Interface substitutions in a nanobody directed at a Bacillaceae Toprim domain-containing protein

The binder covers a surface made mostly of loops, with some strand and helix, on a Toprim domain-containing protein from Bacillaceae. This surface includes the N-terminal segment of the sequence shown and mixes hydrophobic side chains with glutamates and lysines. The binder is a nanobody, numbered sequentially along its chain rather than by an antibody scheme. All structures and effects described here come from structure prediction, and no binding was measured.

Target sequence: MAKVFSEKVILVEGRSDKLKLLTILAEATEIVCTNGTISNVKLEEILSPLEELPIYAFLDSDKSGEQIRSVVRKVYPEAIHLYTNPVYGEVANTPLDVLASILQRAKIKVKKEFLS

Starting nanobody: QVQLVESGGGLVQAGGSLRLSCAVSGRLSSIYALGWFRQAPGKEREFVAGIGSRSGTTYVADSAKGRFTISRDNAKNSVYLQMDSLKPEDTALYYCAAKQFLRSADGSGYESIIYWGQGTQVTVSS

A model of the two together, with the target as the first chain:
């Protein structure tokens, strides 16, 4: 589906996170990677073409992820923050059914095989 | 809450032109995007062209690029699809669509709603 009818934007830390989410999602979603530490200016650069869409931050449950969330809270105060269970630490280490549950609770559509 | 009424469809010979109109009414706050989809018999509904409500950025499907132009008139709350160099494979029922995002009541996420018009038939004869 074309970007103009994309449902949401999900900000993740890296490509492995993006690929994992793509296996679960059932709606057209723009997934954007920070690829490490990010400044306010850099965050605005990567998100400005997408700022019309609802923004979700799905970042790791560690110091690096929290630093990025701090920037997101300042620049995009309406963004929804999603968290994985600290036992997994990272989005990439989180089981697909757990990721699907987190996404579904946040009103993001997931593929039929992950419903339940 | 959002109503879409298409007009301008009809029968046209290959190489001809048509202009489709979509009148948008109702509760227009939080409308993210407006656009056109089409569905030919026996096929899935497919994206044709869209326009961002705030940015005004336009997007046109590869099959229609260079031939179709989407535009809007905010004063009239209308979206237009100018269709030039029509081909028989453009024959379809054309739908206007609007996407609205609403934050859920508990604040956990954003709900999206897509509104569809009834469609207007475009038939391109060879």
């Amino acid at each position: 589906m074309a970007k103009v009818f994309s449902e949401k934007v999900i900000l993740v830390e890296g490509r492995s996170d993006k690929l994992k989410l793509l296996t679960i999602l059932a709606e057209a979603t723009e997934i954007v990677c920070t690829n490490g530490t990010i400044s306010n200016v850099k965050l605005e650069e990567i998100l400005s073409p997408l700022e019309e869409l609802p923004i979700y931050a799905f970042l790791d449950s560690d110091k690096s992820g929290e630093q990025i969330r701090s920037v997101v809270r300042k620049v995009y105060p309406e963004a929804i923050h999603l968290y994985t269970n600290p036992v997994y630490g990272e989005v990439a280490n989180t089981p697909l059914d757990v990721l699907a549950s987190i996404l579904q609770r946040a009103k993001i559509k997931v593929k039929k095989e992950f419903l339940s | 809450q959002v109503q879409l009424v298409e007009s301008g469809g009809g029968l046209v010979q290959a190489g001809g032109s048509l202009r489709l109109s979509c009148a948008v009414s109702g509760r227009l706050s939080s409308i993210y995007a407006l656009g056109w989809f089409r569905q030919a018999p026996g096929k899935e509904r497919e994206f044709v062209a869209g326009i961002g409500s705030r940015s005004g950025t336009t997007y046109v499907a590869d099959s229609a690029k260079g031939r179709f132009t989407i535009s809007r008139d905010n004063a009239k709350n209308s979206v237009y699809l100018q269709m030039d160099s029509l081909k028989p494979e453009d024959t379809a029922l054309y739908y206007c669509a609007a996407k609205q995002f609403l934050r859920s009541a508990d604040g956990s996420g954003y709900e999206s709603i897509i509104y569809w018009g009834q469609g207007t038939q475009v038939t391109v004869s060879s």

Each variant is made from, and compared with, the baseline: the best design so far, initially the starting nanobody.

A97K replaces a CDR3 alanine that rests against target Phe5. The substitution is predicted to impair binding severely, and the variant has no reliable pose. One possible reason is that a second long, positive side chain is hard to accommodate beside binder Lys99, which also contacts Phe5.

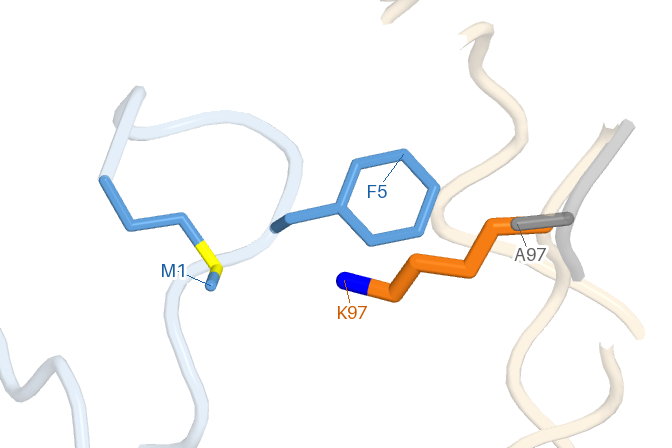
A97K is overlaid on the baseline pose near target Met1 and Phe5, with the old side chain in gray, the new one in orange and target residues in blue. The close-ups each come from a single predicted structure, whose polar contacts are dashed; only those that persist from model to model count as bonds in the text.

S53M+R54E alters two CDR2 residues at target Glu52, which Ser53 grazes and Arg54 hydrogen-bonds through its backbone. Predicted binding is greatly reduced. No dependable complex emerges. Repulsion between the new glutamate and target Glu51 and Glu52 is plausible, but cannot be separated from the effect of the methionine.

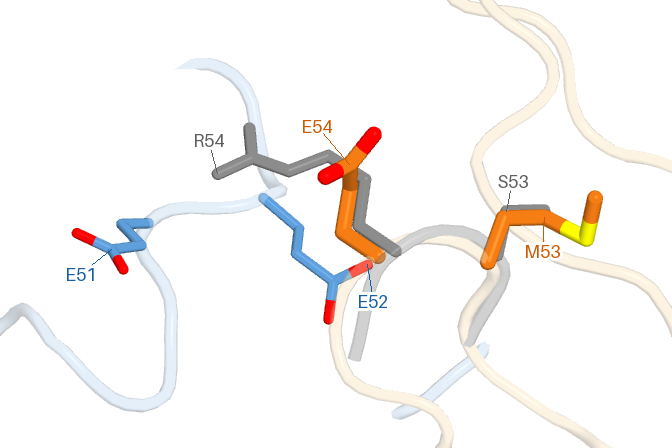
S53M+R54E is overlaid on the baseline pose beside target Glu51 and Glu52.

S112K exchanges a CDR3 serine that hydrogen-bonds to target Glu7. The predicted effect is negative, and the binder's placement becomes uncertain. Although lysine could in principle pair with glutamate, this site may need a short polar group.

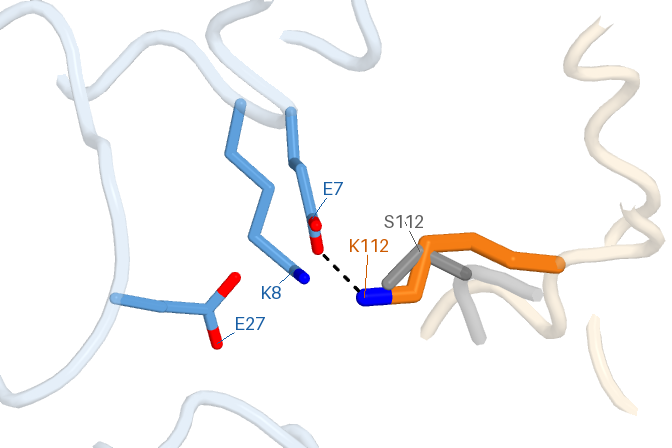
S112K is shown with target Glu7, Lys8 and Glu27.

S112A removes only the hydroxyl with which the same serine reaches target Glu7. Predicted affinity decreases, again without a trustworthy pose. Together, the two substitutions suggest that the hydrogen bond matters and that small size alone is insufficient.

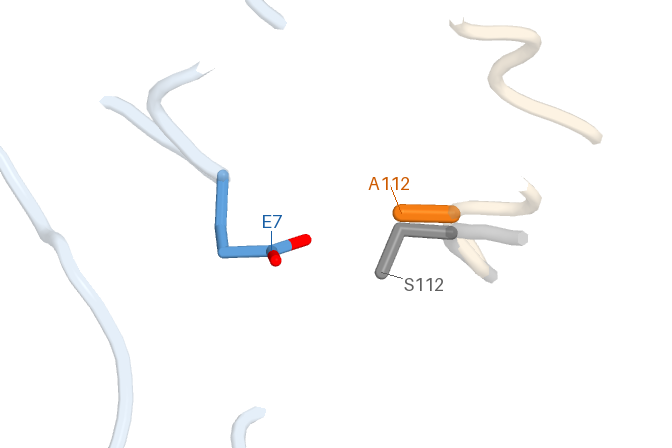
S112A is shown with target Glu7.

R54N+R103I replaces two arginines: Arg54, whose backbone bonds to target Glu52, and Arg103 in CDR3, which bonds to the backbone of target Glu78. The pair is expected to reduce affinity. The new contacts cannot be assigned. Losing positive charge near acidic target residues may be responsible, though neither substitution is tested alone.

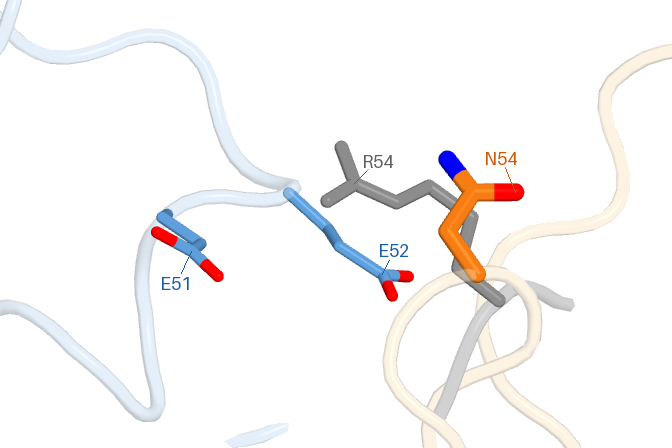
R54N is shown with target Glu51 and Glu52.

S55G removes a CDR2 side chain that hydrogen-bonds to target Glu52. Predicted binding is essentially unchanged, and the baseline is retained. Gly55 makes no persistent contact, but binder Ser53 now bonds to Glu52, which may offset the loss.

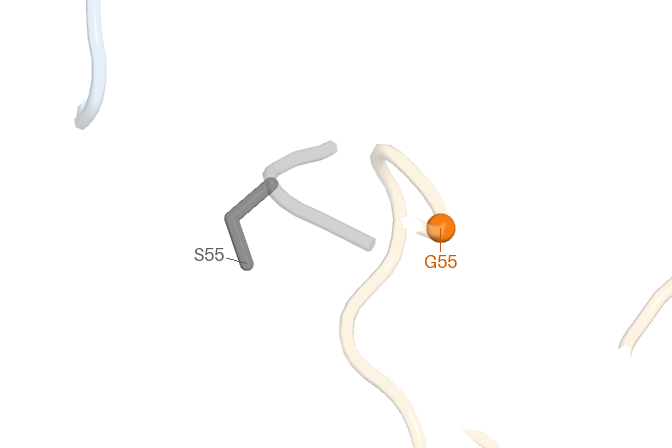
S55G is shown with the baseline binder overlaid on the variant's pose and no target residue near enough to draw.

L34V+G109I changes two residues in glancing contact with the target: Leu34 in CDR1 at Phe5, and Gly109 in CDR3 at Tyr56, Ile80, Ala106 and Lys107. The variant is predicted to impair binding and cannot be placed with confidence. Isoleucine may crowd the target or distort a turn that needs glycine, although the valine could also contribute.

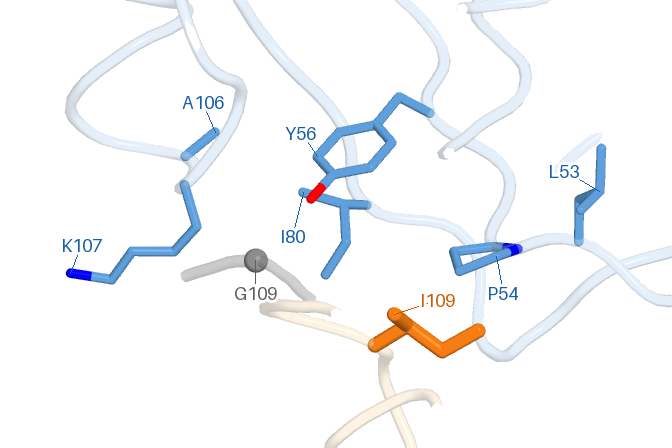
G109I is overlaid on the baseline pose among target Leu53, Pro54, Tyr56, Ile80, Ala106 and Lys107.

Y32F+S55E alters the CDR1 tyrosine lying against target Glu52 and Leu53, along with the serine bonded to Glu52. Predicted affinity stays about the same, and neither substitution is kept. Phe32 preserves the ring's contacts and adds target Pro54, while Glu55 bonds to Glu52 through its backbone but sits near the like charge of target Glu51. Added packing and repulsion may cancel, or both may be minor.

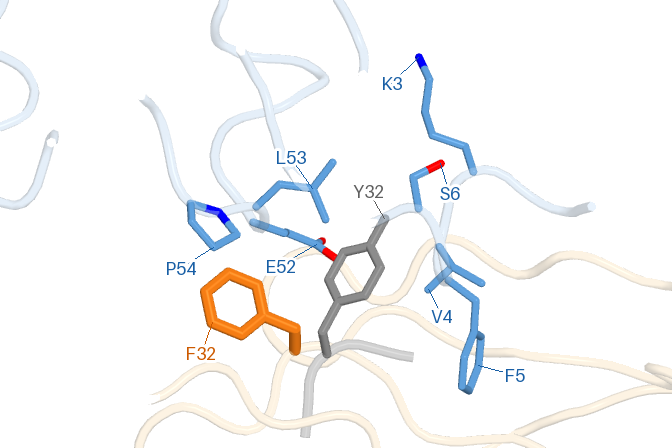
Y32F is shown with target residues including Val4, Phe5, Glu52, Leu53 and Pro54.

R54K+S55R changes both CDR2 residues that hydrogen-bond to target Glu52. The predicted effect is positive, and this variant becomes the baseline. Lys54 keeps the backbone bond and also packs against Glu52. Arg55 forms its own backbone bond to Glu52 and a salt bridge with target Glu51. Extra positive charge probably suits this acidic patch, although the gain belongs to the pair.

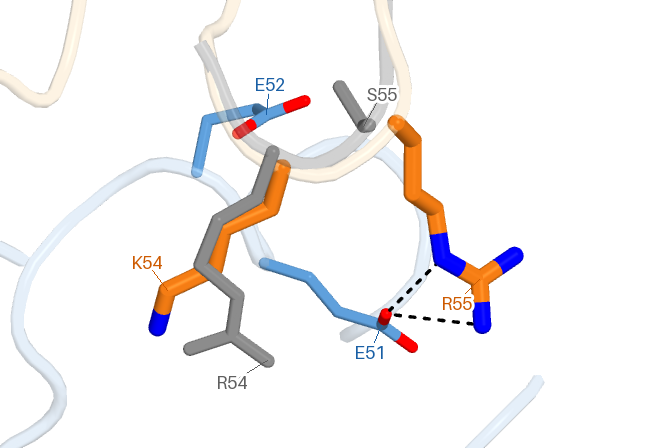
R54K+S55R is shown at target Glu51 and Glu52, with the earlier binder overlaid on the variant's pose.

K54N+Y110M replaces the lysine at target Glu52 and a CDR3 tyrosine. Tyr110 lies against target Pro54, Tyr56 and Ile80, bonds to the backbone of Glu78, and uses its own backbone to bond to Lys8 and Tyr56. Predicted affinity decreases sharply, leaving no credible pose. Methionine lacks both the ring and the hydroxyl, a likely cost, but the loss of charge at position 54 may share the blame.

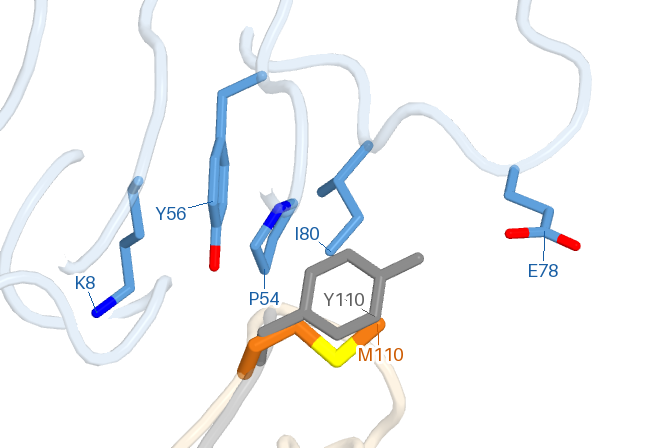
Y110M is shown with target Lys8, Pro54, Tyr56, Glu78 and Ile80.

A97K+K99L changes two CDR3 residues that touch target Phe5. In the baseline, Lys99 also bonds to the Phe5 backbone and forms a salt bridge with target Glu7. The combination is expected to enhance affinity and is carried forward. Lys97 and Leu99 both pack against Phe5, and the polar contacts of position 99 disappear. Elsewhere, binder Phe101, Ser104 and Ser112 gain packing with target Leu53, Lys107 and Glu7, respectively, while Phe101 leaves target Lys8 and binder Glu111 loses a salt bridge to Lys107.

A97K alone is strongly unfavorable in the starting design, so its effect depends on context. Leucine may relieve crowding or repulsion between the two lysines while giving Phe5 a hydrophobic partner, though CDR2 also differs between the two backgrounds.

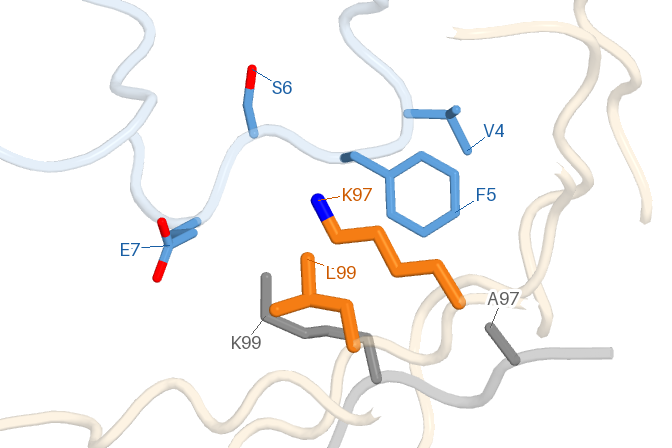
A97K+K99L is shown with target Val4, Phe5, Ser6 and Glu7.

R55G+K97A removes the arginine, which in this baseline forms a salt bridge with target Glu52, and the lysine lying against target Phe5. Predicted binding is reduced. Ala97 still touches Phe5, but Gly55 has no lasting contact. Binder Phe101 shifts from target Glu7 and Leu53 to Lys8, and binder Ser112 loses its bond to Glu7. Since glycine is tolerated in place of Ser55, the cost probably reflects the missing arginine, the shorter residue 97, or both.

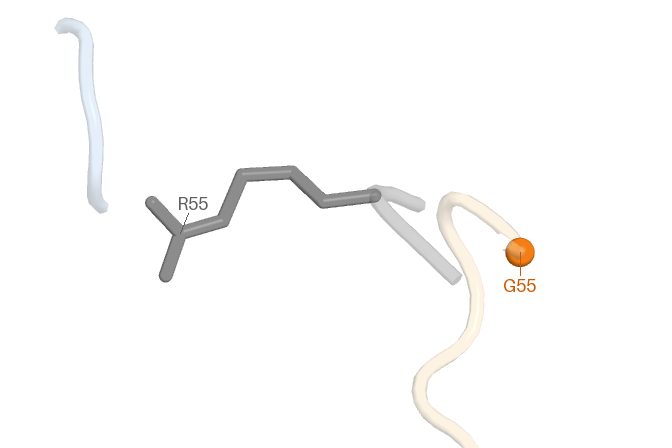
R55G is shown with the baseline binder overlaid on the variant's pose and no target residue within drawing range.

G35M adds a side chain to a CDR1 glycine that only brushes target Phe5. The predicted effect is strongly negative, with no well-defined complex. Glycine probably leaves room for the Phe5 ring, and methionine would fill that space.

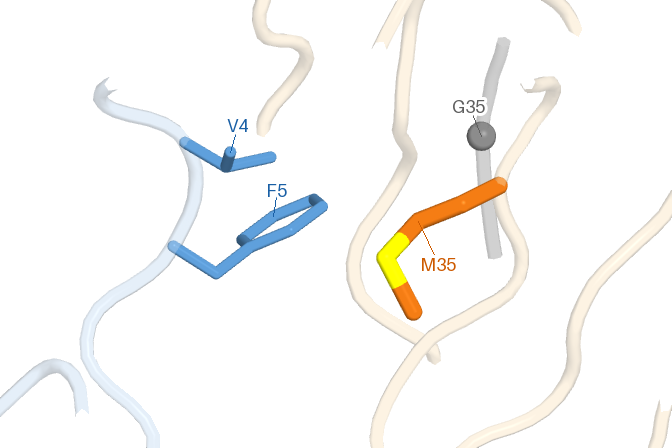
G35M is shown with target Val4 and Phe5.

K54R+K97A restores the starting residues in place of the lysines that contact target Glu52 and Phe5. This is predicted to impair binding greatly. Arg54 keeps the backbone bond but no longer packs against Glu52, Ala97 still meets Phe5, and binder Arg103 loses a salt bridge with target Glu78. These modest changes do not fully explain so large an effect. Both variants containing K97A fare worse, which suggests a role for Lys97 alongside Leu99 without isolating it.

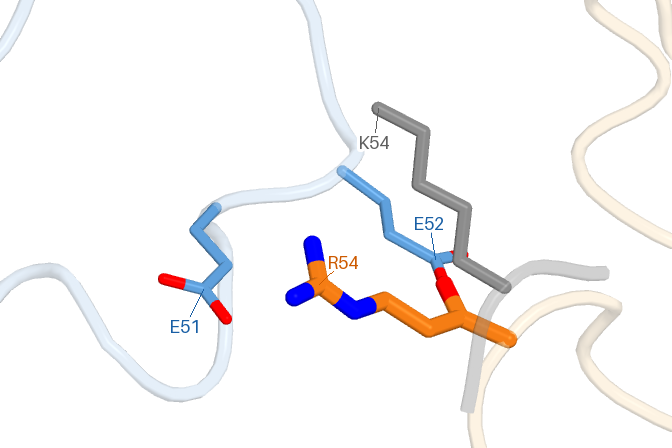
K54R is shown with target Glu51 and Glu52.

F101I replaces a CDR3 ring that lies against target Glu7, Leu53 and Pro54. Predicted affinity increases markedly, and the substitution is kept. Ile101 retains the Glu7 and Pro54 contacts and gives up Leu53. The contacts alone do not account for the gain, though a smaller, branched side chain may fit more comfortably.

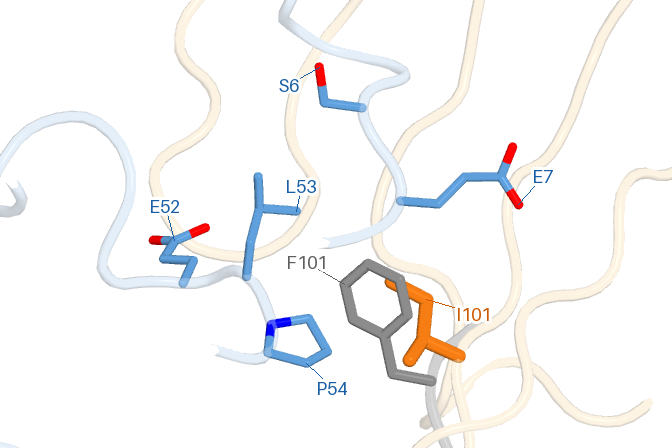
F101I is shown with target Ser6, Glu7, Glu52, Leu53 and Pro54.

The best design overall is R54K+S55R+A97K+K99L+F101I. Its interface is modelled with confidence, and its predicted binding is greatly improved over the start.

Final sequence: QVQLVESGGGLVQAGGSLRLSCAVSGRLSSIYALGWFRQAPGKEREFVAGIGSKRGTTYVADSAKGRFTISRDNAKNSVYLQMDSLKPEDTALYYCKALQILRSADGSGYESIIYWGQGTQVTVSS

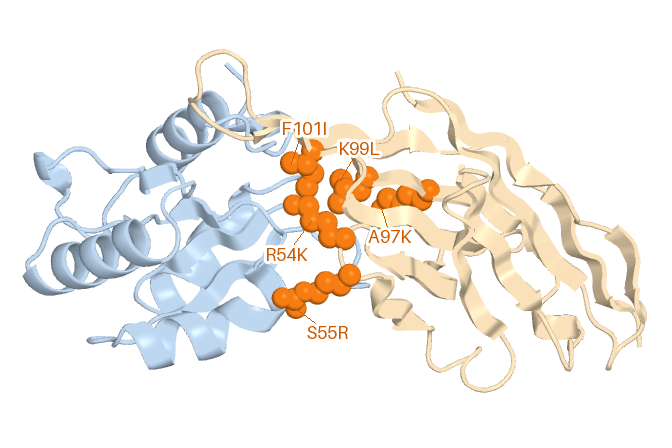
The final complex is shown with the target in pale blue, the binder in pale orange and the side chains that differ from the start as orange spheres.

The predictions favor a binder that surrounds target Val4 and Phe5 with nonpolar surface. Binder Ala33, Phe37, Phe47, Tyr59 and Leu99 supply it, probably helped by the long side chain of Lys97 and the room left by Gly35. At target Glu51 and Glu52, they favor the positive pair Lys54 and Arg55, and between target Glu7 and Pro54 they prefer isoleucine to phenylalanine at position 101. They also favor keeping the hydroxyl of Ser112 at target Glu7 and, on evidence from paired substitutions only, the aromatic Tyr110 against target Pro54, Tyr56 and Ile80 and the basic Arg103 beside target Glu78.

The features they disfavor are bulk at binder position 35 and possibly 109, lysines at both 97 and 99, and alanine or lysine at 112. Acidic or neutral residues at 54 are also suspect, although they appear only alongside other substitutions.